A binder for the bacterial killer suppression protein HigA faces a mixed chemical surface. At the site considered here, an exposed phenylalanine and a pair of small alanines lie among long, charged side chains, mostly on helices. The problem is to cover the nonpolar patch while leaving the surrounding charges with partners or access to water.

The target sequence is: MDISFKNNRIEKICNNEKVMSKHLDKQNAKKLKQRLFELRAASSLDKISHLPPPRLHELDQDRNGQFAVDLKHPFRLIFEPDHDPVPRKSDGGIDRTLISAIKIIEVGVDYHGK

The starting design, a helical minibinder of 74 residues, is: SRIARLARLAYELYRRGLEEKGASIEIKIVEALERSAREAARALRRAGVSEDDILEFYSVVGRYAAEEFERRYQ

All structures and binding outcomes here are computed predictions, with no measurements behind them. Each trial edits the best binder so far, called the baseline. At the start, the binder meets the target mainly through its helices 3 and 4.

Trial 1 makes F69->Y in helix 4, where the phenylalanine rests among target E17, M20, S21, A29 and K33. The predicted verdict is strongly destabilizing for binding, and the edit is dropped. The variant has no reliable placement on the target. An added hydroxyl can be costly to bury, but no contacts are available to confirm that explanation.

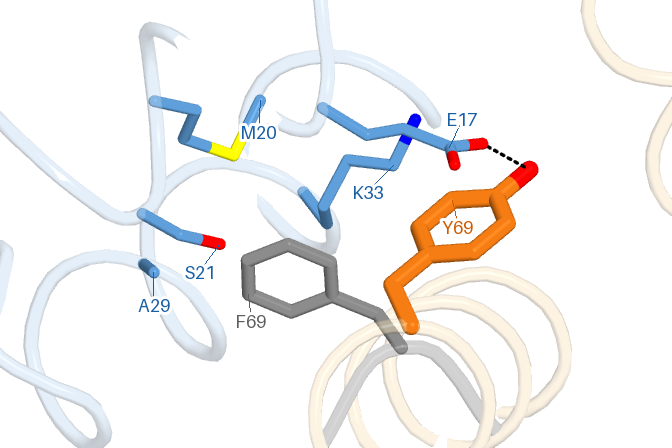
Binder edit F69->Y beside target E17, M20, S21, A29 and K33, with the old side chain gray, the new one orange and target residues blue. Only one of the repeated predictions is pictured each time, with dashes for its possible hydrogen bonds; the text goes by what most predictions agree on, which may be fewer bonds.

Trial 2 combines A66->L in helix 4 with Y73->N in the loop after it. The alanine touches target K30, and the tyrosine lies against target E17, K18 and S21. With these edits, the binder is predicted to hold the target less firmly, so the baseline stays. The bound arrangement is uncertain; crowding by leucine or loss of the aromatic ring could be responsible.

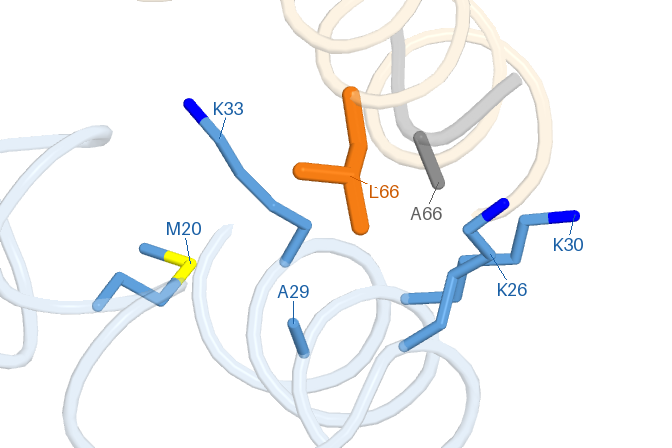
A66->L with target M20, K26, A29, K30 and K33.

Trial 3 makes K28->R in helix 2, at a lysine with no lasting target contact. Predicted affinity goes up, and R28 enters the baseline. The arginine keeps the positive charge and also stays clear of the target, so the contacts do not explain the gain.

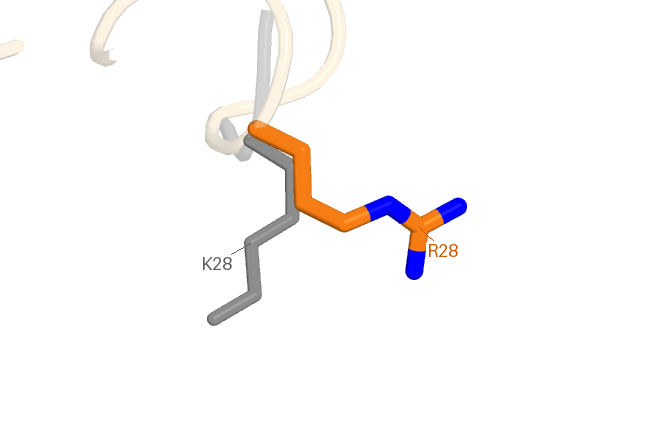
K28->R, with no target residue near enough to draw.

Trial 4 makes A41->R in helix 3, with L55->Y and R72->Y in helix 4. Binder A41 touches the target's own A41, L55 meets target A41, A42 and K47, and R72 forms a salt bridge with target E17. The calculation suggests much poorer binding, and the edits are discarded. No dependable complex emerges. Larger polar groups may fit badly over the alanines, and tyrosine cannot replace the ion pair.

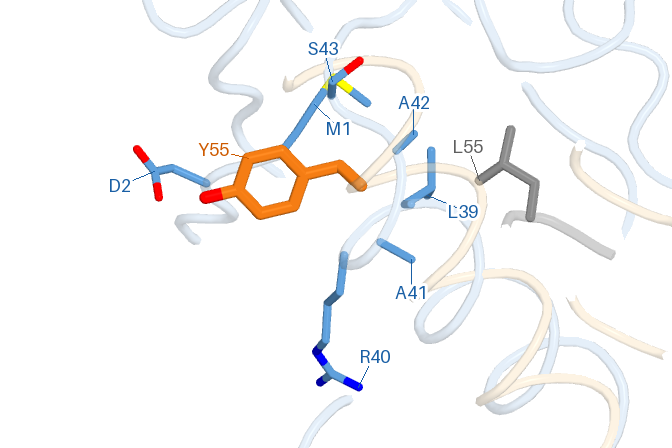
L55->Y, overlaid on the baseline pose, near target R40, A41, A42 and S43.

Trial 5 changes charges along helix 4 with E51->K, R63->A and R72->E. E51 hydrogen-bonds to the backbone and side chain of target S43 and touches target K47; R63 grazes target Q34; R72 pairs with target E17. The set is computed to be strongly destabilizing for binding and is rejected. Although the pose is unresolved, repulsion is plausible, since the reversals would put like charges near target K47 and E17.

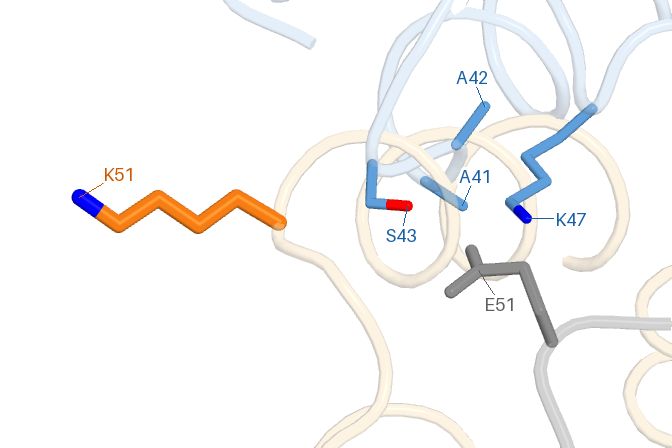
E51->K, overlaid on the baseline pose, near target A41, A42, S43 and K47.

Trial 6 makes E51->N, F69->K and R72->A, altering the binder's hydrogen-bond partner for target S43, its ring beside target M20 and K33, and its salt bridge to target E17. The binder is expected to grip far less firmly, and the baseline stands. No trustworthy contacts can be read. A lysine in the ring's partly nonpolar niche may be costly, but either accompanying edit could also matter.

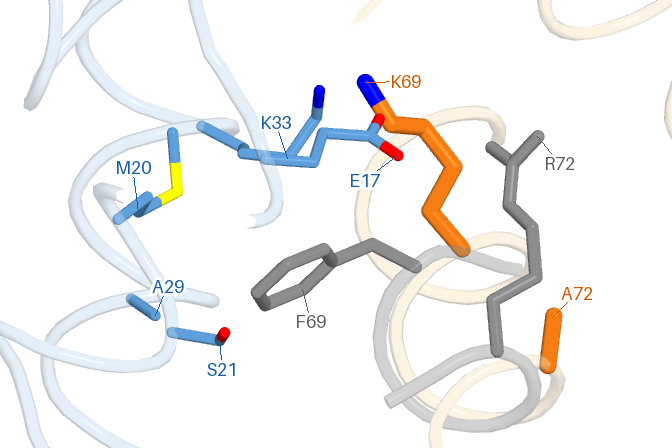
F69->K and R72->A, overlaid on the baseline pose, with target E17, M20, S21, A29 and K33.

Trial 7 joins R38->V in helix 3 to I54->L and G62->K in helix 4. R38 forms a salt bridge with target D2, I54 has no regular target partner, and G62 brushes target Q34 and F37. Predicted affinity falls sharply, and nothing is kept. The variant finds no definite position. Glycine may let the helix approach more closely than lysine allows, though the loss of the arginine is another candidate.

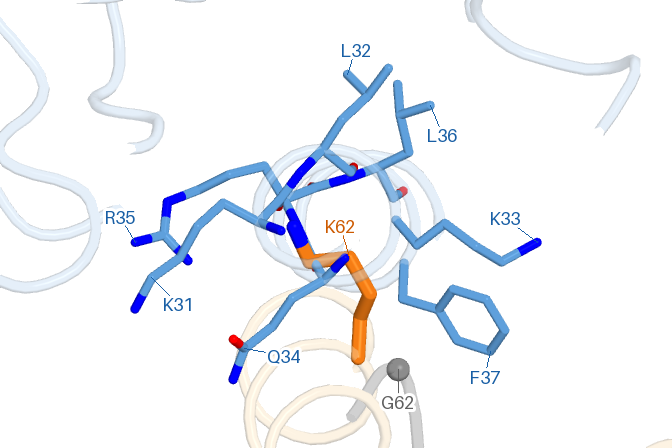
G62->K, overlaid on the baseline pose, near target K33, Q34 and F37.

Trial 8 makes E34->K and A37->Y in helix 3 and A65->F in helix 4. E34 pairs with target K33, touches target F37 and lies near the like charge of target E17. A37 touches target R40, and A65 touches target F37. Modelling suggests much weaker binding, so the baseline is unchanged. With the placement in doubt, one can only infer that the rings crowd the interface or that the lysine repels target K33.

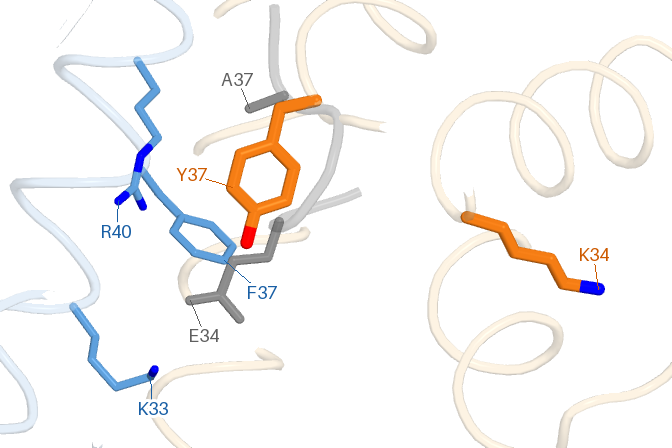
A37->Y and E34->K with target K33, F37 and R40.

Trial 9 makes R45->N in helix 3, with L55->F and V61->T in helix 4. R45 hydrogen-bonds to the backbone of target A41 and touches target S43, L55 covers the target alanines, and V61 rests on target F37. The predicted verdict is a large destabilization of binding, and the edits are dropped.

N45 loses steady contact, T61 only skims target F37, and F55 lies against target E38, A42 and I48. Binder E51 gains a salt bridge to target K47 and Y73 reaches target K26. However, the contact between the two A41 residues disappears, as do hydrogen bonds from E51 to the target S43 backbone and from binder S59 to target Q34. The new contacts apparently fail to repay a disturbed fit.

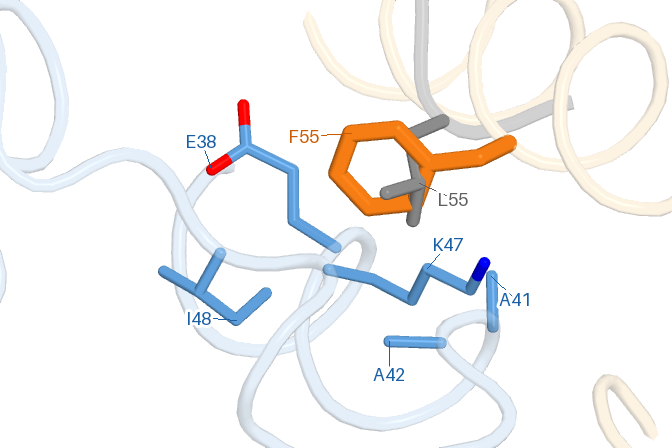
L55->F with target E38, A41, A42, K47 and I48.

Trial 10 repeats F69->Y, now with R28 present. The phenylalanine again sits among target E17, M20, S21, A29 and K33. The binder is predicted to hold less firmly, so F69 stays. The tyrosine retains only the contacts with target E17 and K33, which suggests that it seats incompletely in this version of the binder.

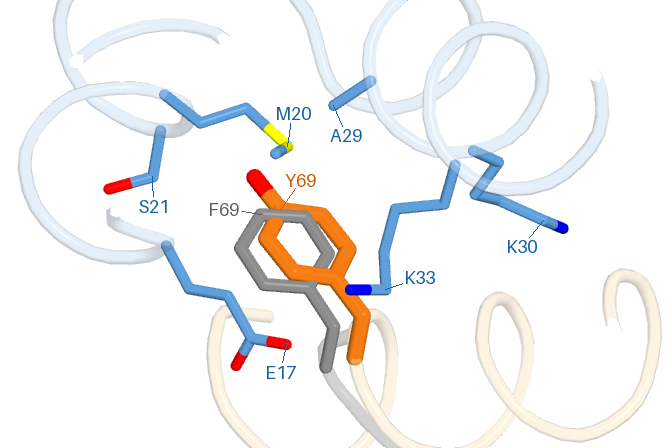
F69->Y with target E17, M20, S21, A29, K30 and K33.

Trial 11 pairs L55->S with Y73->R, replacing the leucine over target A41, A42 and K47 and the ring against target E17, K18 and S21. Computed affinity drops steeply, and neither edit survives. The model cannot place the variant reliably. Serine would cover less nonpolar surface, and arginine would bring a positive charge near target K18.

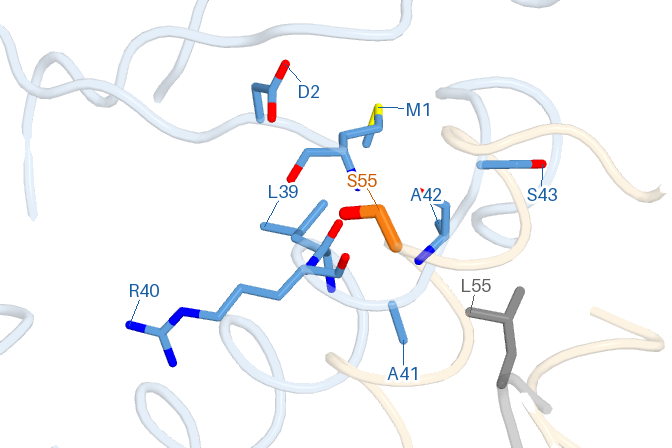
L55->S, overlaid on the baseline pose, near target R40, A41, A42 and S43.

Trial 12 makes V49->I in the loop before helix 4, where valine has no persistent target contact. The calculation suggests poorer binding, and valine is retained. Isoleucine makes no steady contact either, so the interface offers no explanation.

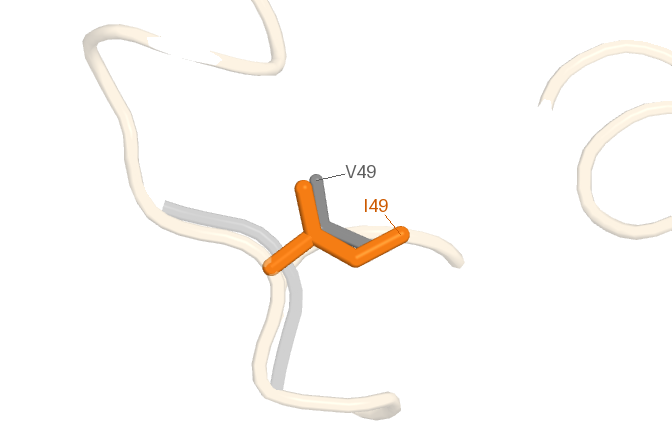
V49->I, with no target residue close enough to show.

Trial 13 makes E34->D alone, shortening the acid that pairs with target K33 and leans on target F37. The edit is predicted to be strongly destabilizing for binding and is rejected. No convincing pose remains. Because the charge is conserved, the likely cause is aspartate's shorter reach or its lower tendency to form a helix.

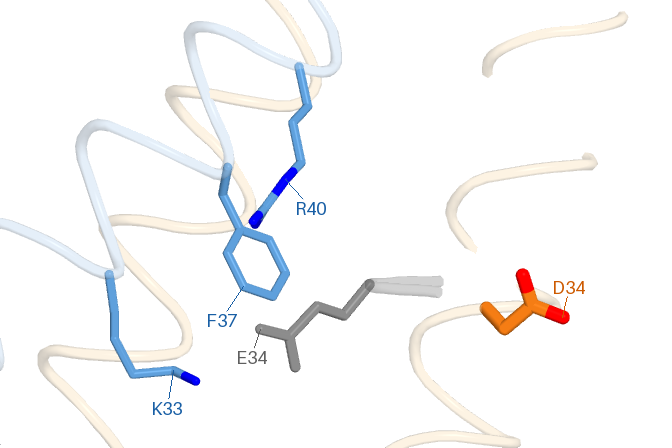
E34->D, overlaid on the baseline pose, with target K33, F37 and R40.

Trial 14 combines E34->D with Y58->S and Y73->L. Besides the partner of target K33, this changes a helix 4 ring lying on target F37 and A41 and the loop ring beside target E17, K18 and S21. The modelled hold is far weaker, and the baseline stays. The bound geometry is unclear. Losing the rings may hurt, but E34->D is already damaging alone, so their share is unknown.

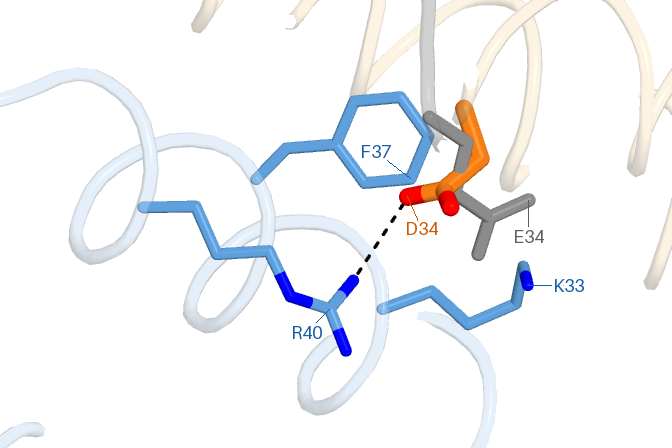
E34->D with target K33, F37 and R40.

Trial 15 makes E26->Q, A41->L and F69->Y. E26, in helix 2, has no steady target partner; binder A41 touches target A41; F69 occupies its niche by target M20, S21 and A29. Predicted affinity rises greatly, and all three edits join the baseline.

Q26 stays off the target, and L41 puts a larger nonpolar group against target A41. Y69 keeps all the phenylalanine's contacts and adds a hydrogen bond to the backbone of target S21. Elsewhere, binder L55 gains contact with target E38 as S59 loses it, while E51 rests against target S43 but gives up its backbone hydrogen bond there and its contact with target K47. Since F69->Y alone fares worse, its companions may adjust the fit so that the hydroxyl finds a partner, or may simply outweigh its cost. No single edit can take the credit.

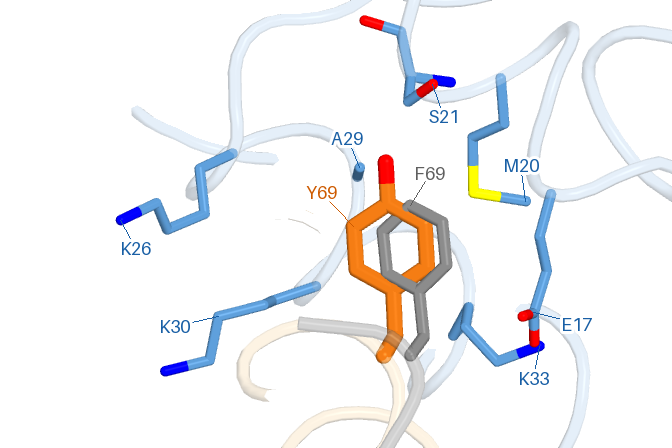
F69->Y with target E17, M20, S21, K26, A29, K30 and K33.

Trial 16 makes E12->S in helix 1 and L33->S in the loop between helices 2 and 3. Neither original residue consistently touches the target. Modelling suggests better binding, and both edits are carried forward. The serines make no steady contacts themselves, but binder V30 now meets target F37, and binder E31 takes over from E34 both the salt bridge to target K33 and the proximity to target E17. E34 also leaves target F37. The loop edit may reposition this stretch, though it is not tested alone.

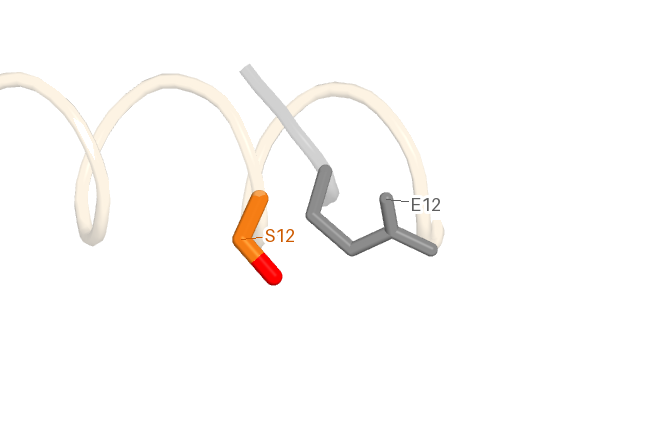
E12->S, with no target residue within drawing distance.

Trial 17 makes E31->K in helix 2 and E51->L in helix 4. E31 now pairs with target K33 and touches target F37, close to target E17, while E51 hydrogen-bonds to both the side chain and backbone of target S43. The computed verdict is strongly destabilizing for binding, and the baseline is retained. The complex is too uncertain to inspect, but lysine cannot form the same ion pair and a leucine side chain cannot hydrogen-bond, so either edit could contribute.

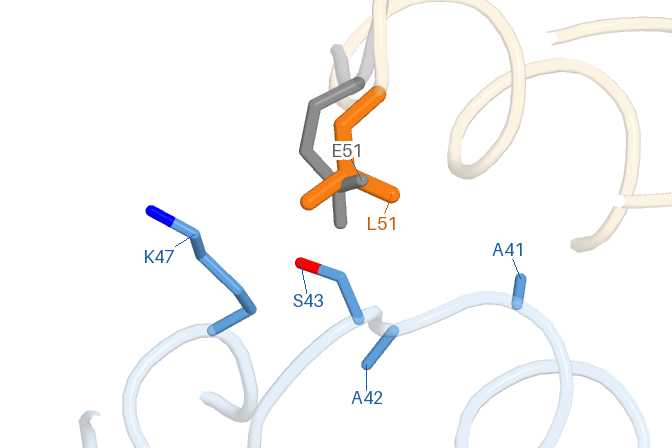
E51->L, overlaid on the baseline pose, near target A41, A42, S43 and K47.

The best design is therefore that of trial 16, carrying E12->S, E26->Q, K28->R, L33->S, A41->L and F69->Y. It is predicted to bind far better than the start, and its interface is modelled with confidence.

Its sequence is: SRIARLARLAYSLYRRGLEEKGASIQIRIVEASERSAREALRALRRAGVSEDDILEFYSVVGRYAAEEYERRYQ

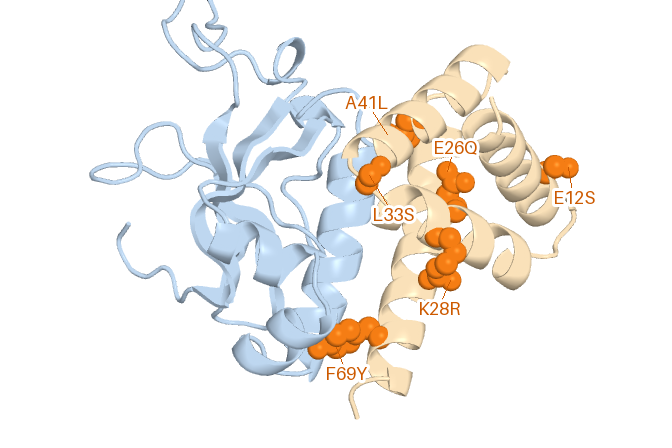
The whole final complex, with the target pale blue, the binder pale orange and side chains that differ from the start as orange spheres.

For this target, the predictions favor a closely fitted nonpolar center. Binder V30, Y58, V61 and A65 gather around target F37, while leucines at 41 and 55 cover the target's alanine patch. Aromatic rings at binder positions 69 and 73 lie along the target helix bearing E17 and S21. Tyrosine at 69 is favored only in company with Q26 and L41, and its added hydrogen bond is not seen in the final model.

Around that center, the favored design supplies long polar partners: E31 for target K33, E34 for target R40, E51 for target S43, E70 for target K30 and R72 for target E17. The predictions disfavor shortening E34 where it serves target K33. They also disfavor sets of edits that reverse interface charges, strip side chains at 55, 58, 69 or 73 of their nonpolar or aromatic surface, or add bulk at 37, 62, 65 or 66, although those combined trials leave each position's share uncertain.